# Reading a minibinder's interface with a DUF2283 protein

The target is a bacterial DUF2283 domain-containing protein: MNIAYFKDMDSLYVEISPENPARSWEAHEGIVLNLSEDGRVVGIEIEKASQATNLDILKIGGFPGQIEIIDKNTSGSTH

The starting binder has 88 residues: SRRERIEIILEIIEILIDIIEMLVDRLENEPLSLEQREGMLFIANVLLRVVEILMVKAGGAGQFKGRVRELRRQYKELSEATEEIRRQ

The predicted pose of the binder on its target:
């Protein structure tokens, strides 16, 4: 499981599974669930992520676009 | 169906809470740089907001209220601690 912030798009992606998504469902404005063919969630996209708290998060602007997050069920990948 | 959508939402809430709890545990127990702390706090807050939004959409989400309340308290303390580090 990987978590990535894409600064140019201001989007946060939570990759739950590396499976290719079969379909997407926007469960709420700016919260998109990516689903496998059998309906399991494989990813979650959060748009306008920096506006989530009405906080100014400009200090995250140097964010590398990827976060070192240790997955509960898989070994993390280093980049 | 509407029932299937609610079940998917409840599954997502649990996954996100598990992730936030992991981030909080790392923030509390690991020697992290300021940049790492700020990045992990940003993600934790975004995910907490998503959980709160989805709980409103799912009528059966009351079981998560206690965990979310505790996570918000922990987030606030960690955010304050990180601000103190930045001032130094």
């Amino acid at each position: 499981m990987n978590i990535a912030y894409f600064k140019d798009m201001d989007s946060l992606y939570v990759e739950i599974s590396p499976e290719n998504p079969a379909r997407s469902w926007e469960a709420h404005e700016g919260i998109v669930l990516n689903l496998s063919e059998d309906g399991r969630v494989v990813g979650i996209e959060i748009e306008k992520a920096s506006q989530a708290t009405n906080l100014d998060i400009l200090k995250i602007g140097g964010f590398p676009g990827q976060i070192e997050i240790i997955d509960k069920n898989t070994s993390g990948s280093t980049h | 169906s509407r029932r299937e959508r609610i079940e998917i939402i409840l599954e997502i809430i649990e996954i996100l809470i598990d992730i936030i709890e992991m981030l909080v545990d790392r923030l509390e127990n690991e020697p992290l740089s300021l940049e790492q702390r700020e990045g992990m706090l940003f993600i934790a807050n975004v995910l907490l907001r998503v959980v709160e939004i989805l709980m409103v959409k799912a009528g059966g989400a009351g079981q998560f209220k206690g965990r979310v309340r505790e996570l918000r308290r922990q987030y606030k303390e960690l955010s304050e601690a990180t601000e103190e580090i930045r001032r130094q």

The binder's first two helices lie against a largely hydrophobic site. Target strands supply Leu12, Trp25, His28, Ile31, Leu33, Ile44 and Ile46, while Ala49, Ser50, Ala52 and Thr53 are helical. Structures and binding outcomes alike are computer predictions, not measurements.

Each trial makes one substitution in the baseline, meaning the best binder so far.

## 1. F42V

Binder Phe42, on helix 2, rests against target Tyr5, Ala49, Ser50 and Ile57. Is F42V an upgrade?

No, a predicted downgrade, and the variant cannot be placed reliably. Valine is probably too short to span the surface the ring covers.

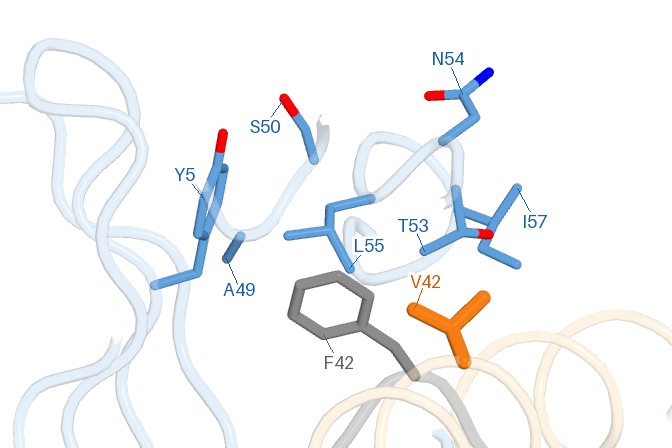
F42V, with the old side chain gray, the new one orange, and target residues including Tyr5, Ala49 and Ser50 blue. Throughout, dashed lines are the polar contacts of just the one model drawn; the description keeps to bonds found in a majority of the models.

## 2. R86K

On helix 3, binder Arg86 touches target Lys59, bringing two positive charges together. What's the verdict on R86K?

Neutral: predicted binding is about the same, so arginine stays. Lys86 makes no lasting contact, suggesting that this encounter matters little.

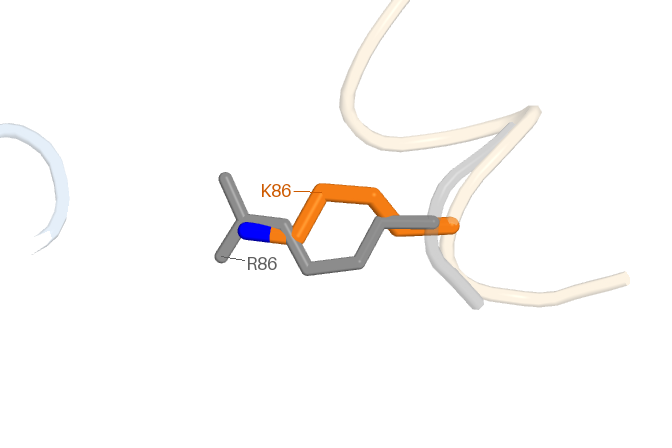
R86K, with the old binder laid onto the new pose and no target residue near enough to draw.

## 3. V46W

Binder Val46, on helix 2, nestles among target Leu12, Ile46 and Ala49. Should we prioritize V46W when choosing which binders to make?

No, deprioritize it; predicted binding falls. No dependable pose emerges, perhaps because an indole cannot fit a space suited to valine.

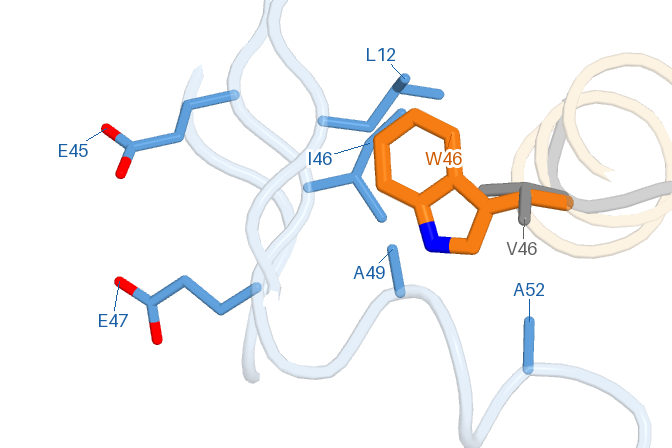
V46W laid onto the earlier pose, near target Leu12, Ile46 and Ala49.

## 4. I53H

Further along helix 2, binder Ile53 meets target His28 and Ile31. Is I53H an upgrade?

No, a large predicted downgrade, with the binder's placement left uncertain. A flat, polar imidazole is probably a poor substitute for hydrocarbon against target Ile31.

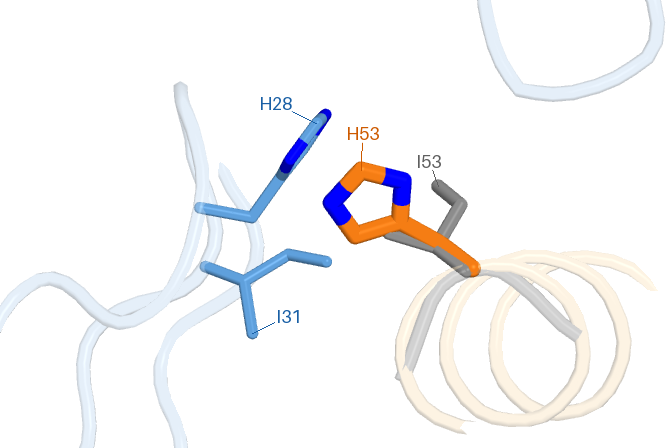
I53H laid onto the earlier pose, beside target His28 and Ile31.

## 5. L47Y

Binder Leu47, also on helix 2, only grazes target Leu12, Val14 and Ile46. What's the verdict on L47Y?

Unfavourable, with much weaker predicted binding and no trustworthy pose. Light contact need not mean spare room: tyrosine may crowd the strands or bury its hydroxyl without a partner.

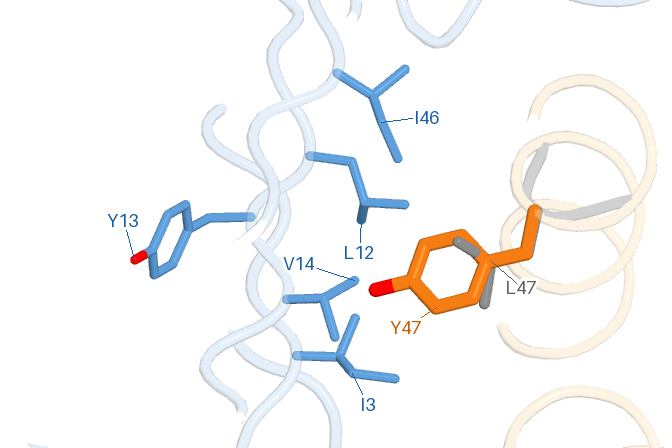
L47Y laid onto the earlier pose, near target Leu12, Val14 and Ile46.

## 6. I12A

On helix 1, binder Ile12 presses against target Leu33, Val41 and Ile44. Does I12A deserve priority?

Yes; predicted binding rises sharply, and I12A enters the baseline. Ala12 touches only target Leu33, but its neighbours gain: binder Ile8 reaches target Leu35, and binder Glu11 meets target Val41 and hydrogen-bonds to its backbone. Removing bulk probably lets the whole helix settle better.

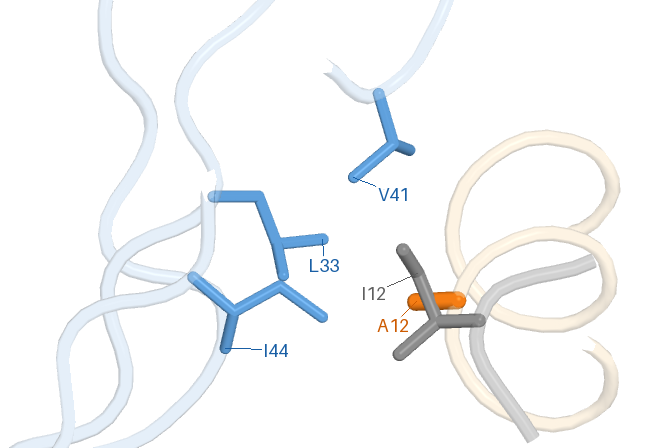
I12A with target Leu33, Val41 and Ile44.

## 7. V50I

Binder Val50, on helix 2, sits against target Ile31 and Ile46. Is V50I an upgrade?

No, a steep computed downgrade. Ile50 keeps both partners, and binder Leu54 now touches target Ile31, so the contacts do not explain the loss. The extra carbon may overfill a tight space.

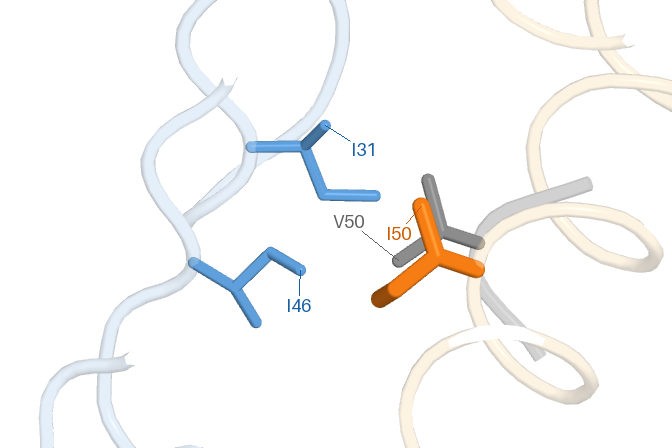
V50I with target Ile31 and Ile46.

## 8. I43W

In the baseline, binder Ile43 on helix 2 contacts target Ile3, Leu12 and Ile69. What's the verdict on I43W?

Unfavourable, with far weaker modelled binding. Trp43 lies against target Tyr5, Leu12 and Leu58, while binder Phe42 loses target Tyr5 and binder Val46 loses target Leu12. The large ring seems to make its contacts at its neighbours' expense.

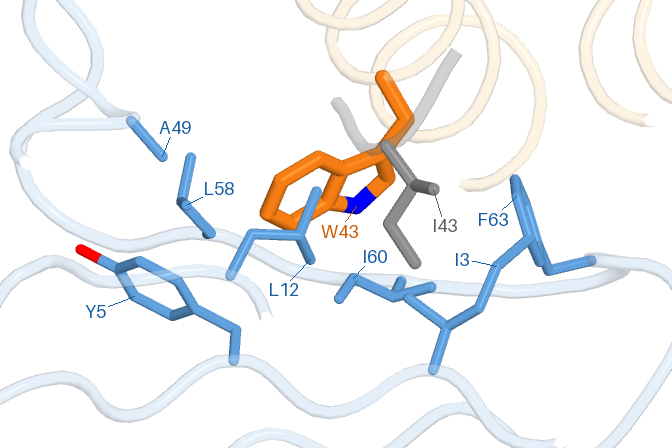
I43W among target residues including Ile3, Tyr5, Leu12 and Leu58.

## 9. K57T

Binder Lys57, late in helix 2, leans on target His28. Should we prioritize K57T?

No particular reason to; expected binding hardly changes, and lysine stays. Thr57 only brushes target Ala27 and His28, while binder Ile9 gains target Ala27 and binder Leu54 gains target Ile31. These changes may offset one another, or lysine may contribute little.

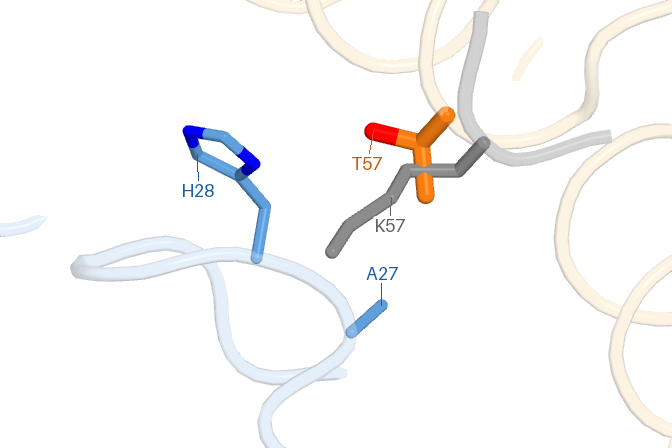
K57T with target Ala27 and His28.

## 10. K57E

Binder Lys57 still touches target His28, and K57E reverses its charge. Is that an upgrade?

Yes, a predicted upgrade, and it joins I12A in the baseline. Glu57 keeps the contact with target His28 and adds a hydrogen bond to it; binder Ile43 also gains target Ile67. A carboxylate readily accepts a hydrogen bond from histidine, which plausibly explains the gain.

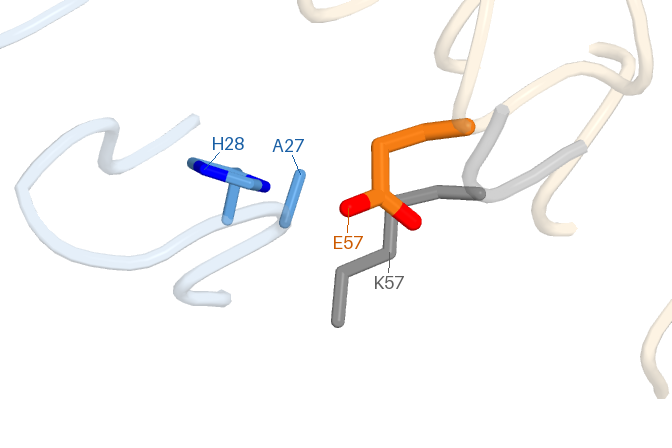
K57E with target Ala27 and His28.

## 11. V50A

Return to binder Val50, against target Ile31 and Ile46. What's the verdict on V50A?

Neutral. Computed binding is essentially unchanged, so valine stays. Ala50 keeps target Ile46 and gives up Ile31. Set beside V50I, this suggests that the position tolerates losing bulk far better than gaining it.

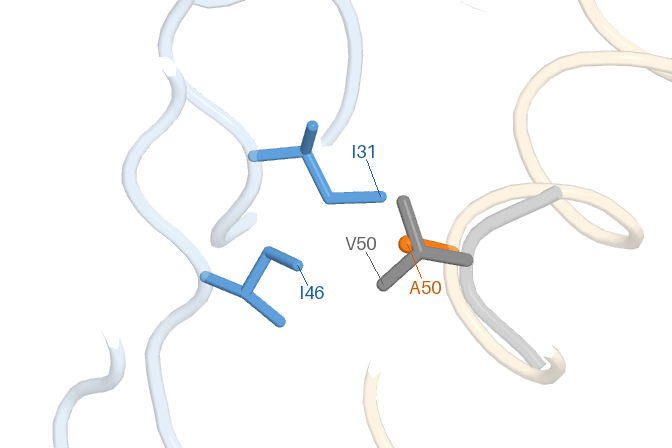
V50A with target Ile31 and Ile46.

## 12. F42Y

Binder Phe42 now contacts target Tyr5, Ala49 and Ser50. Should we prioritize F42Y, which adds a hydroxyl?

No, deprioritize it; predicted binding falls steeply. Tyr42 hydrogen-bonds to the backbone of target Ala49 and Ser50 and touches Thr53, but the pose shifts and binder Ile43 loses target Ile67. Satisfying the hydroxyl may cost more in packing than the bonds repay.

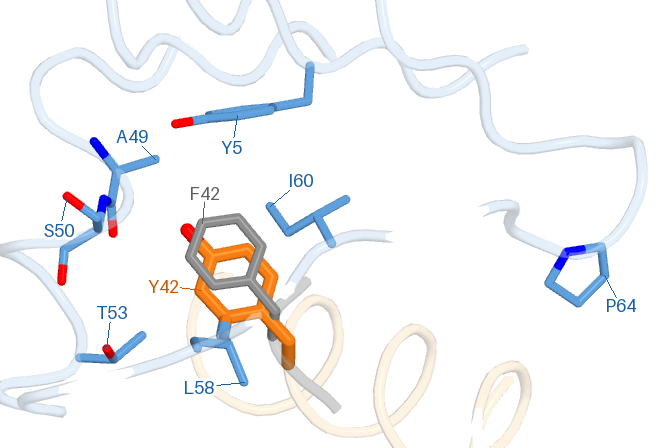
F42Y among target residues including Tyr5, Ala49, Ser50 and Thr53.

## 13. E83D

Binder Glu83, on helix 3, has no consistent partner on the target. Is E83D an upgrade?

No, the prediction is more of a sidegrade, and the baseline stands. Asp83 finds no partner either, so shortening the side chain while keeping its charge probably leaves the interface undisturbed.

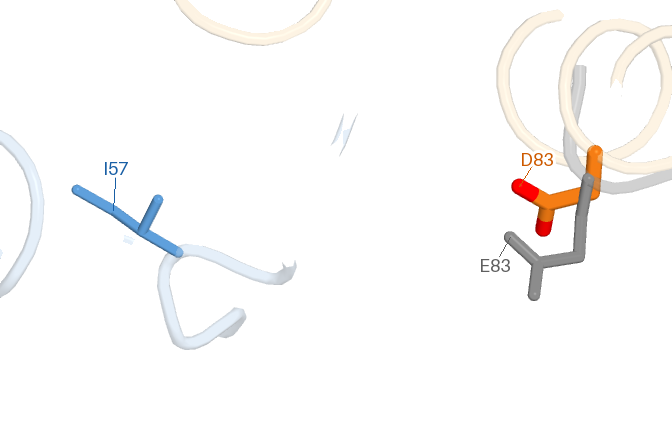
E83D with target Ile57.

## 14. A12D

Binder Ala12 rests on target Leu33. What's the verdict on A12D?

Unfavourable, with much weaker expected binding and no reliable placement. Aspartate would probably have to shed water against a hydrophobic surface that offers its charge nothing in return.

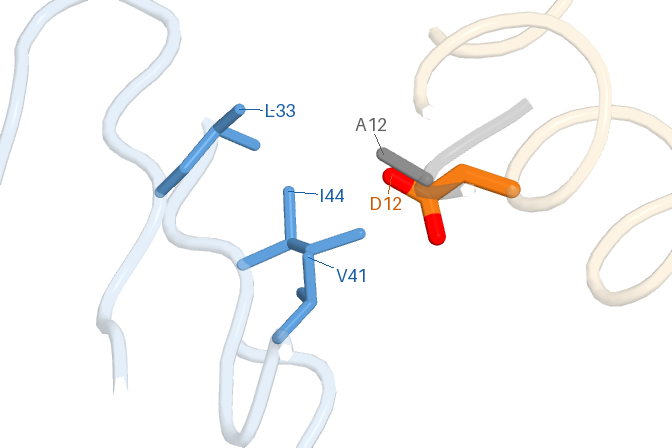
A12D laid onto the earlier pose, near target Leu33, Val41 and Ile44.

## 15. N45A

Binder Asn45, on helix 2, lies against target Thr53. Should N45A move up our list of binders to make?

Yes, prioritize it; predicted binding rises, and it joins I12A and K57E in the baseline. Ala45 still touches target Thr53, so the contacts leave the gain unexplained. Alanine may help by favouring the helix or by avoiding burial of a polar amide.

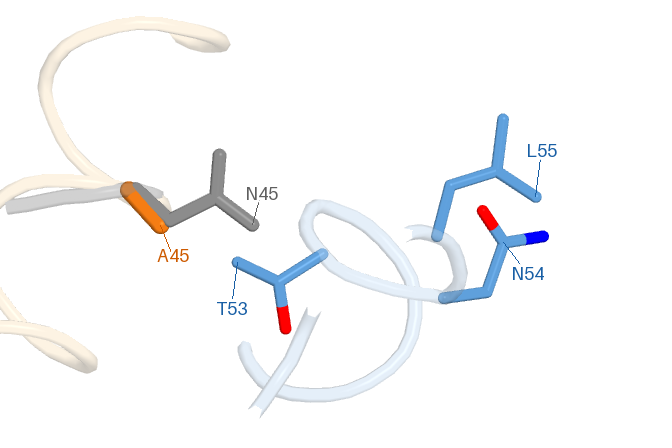
N45A with target Thr53, Asn54 and Leu55.

## 16. R49L

A helical turn further on, binder Arg49 contacts target Ala52. Is R49L an upgrade?

No, a modelled downgrade. Leu49 keeps target Ala52, but binder Leu47 loses its contact with target Leu12. Arginine's flexible stem may allow a fit that branched leucine disturbs.

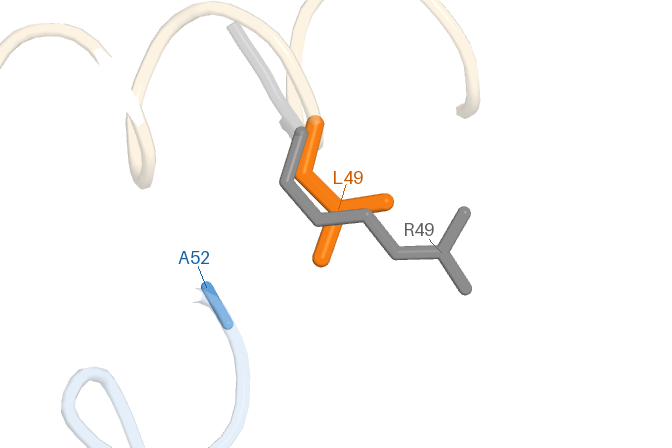
R49L with target Ala52.

## 17. F42Y

With N45A in place, binder Phe42 touches target Phe63 as well as Tyr5, Ala49 and Ser50. What's the verdict on F42Y here?

Unfavourable again, with far weaker predicted binding. Tyr42 hydrogen-bonds to the backbone of target Ala49 and Ser50 and lies against Ser50, Leu58, Ile60 and Phe63. Binder Ile43 and Leu47 both lose target Leu12, again suggesting that accommodating the hydroxyl disrupts nearby packing.

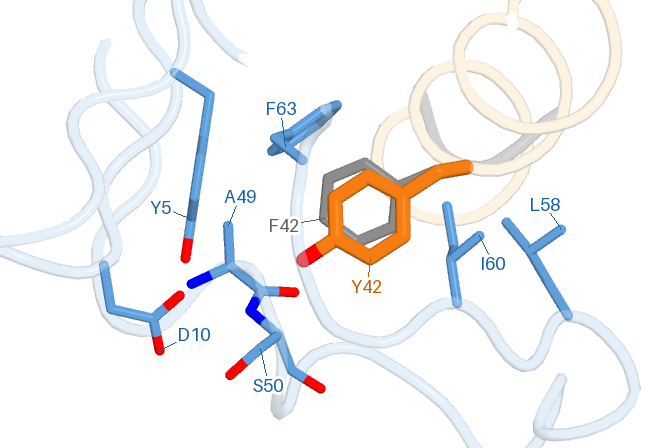
F42Y among target residues including Ala49, Ser50, Leu58, Ile60 and Phe63.

## What does this target want?

The best design carries I12A, N45A and K57E, and is predicted to bind far better than the start: SRRERIEIILEAIEILIDIIEMLVDRLENEPLSLEQREGMLFIAAVLLRVVEILMVEAGGAGQFKGRVRELRRQYKELSEATEEIRRQ

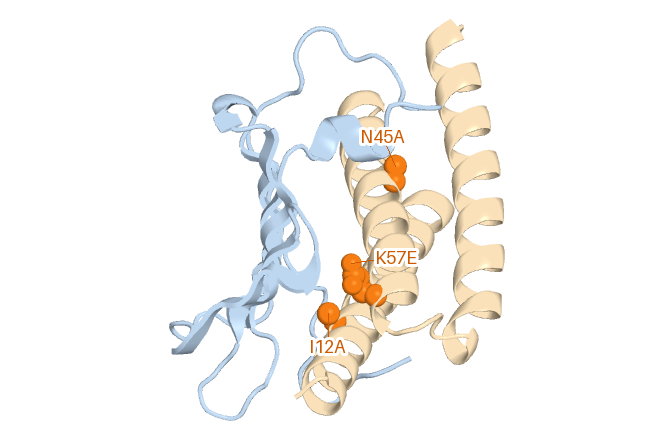
The final complex, with the target pale blue, the binder pale orange and side chains that differ from the start as orange spheres.

On binder helix 2, the predictions favour closely fitted hydrophobic side chains: phenylalanine at 42, with aliphatic Ile43, Val46, Leu47 and Ile53, and valine or alanine at 50. Around this core, they prefer alanine to asparagine at 45, arginine to leucine at 49, and glutamate at 57, where it can hydrogen-bond to target His28.

On helix 1, binder Arg5, Ile8 and Ile9 cover target Trp25, though none is varied here. The predictions favour small, nonpolar alanine at 12, which appears to let binder Glu11 reach the backbone of target Val41. Conservative substitutions at 83 and 86 on helix 3 make little difference.

In the binder, the predictions argue against extra bulk at 12, 43, 46, 47 and 50, aspartate at 12, histidine at 53, and either valine or tyrosine at 42. A new hydrogen bond seems to help only when the surrounding hydrophobic packing survives.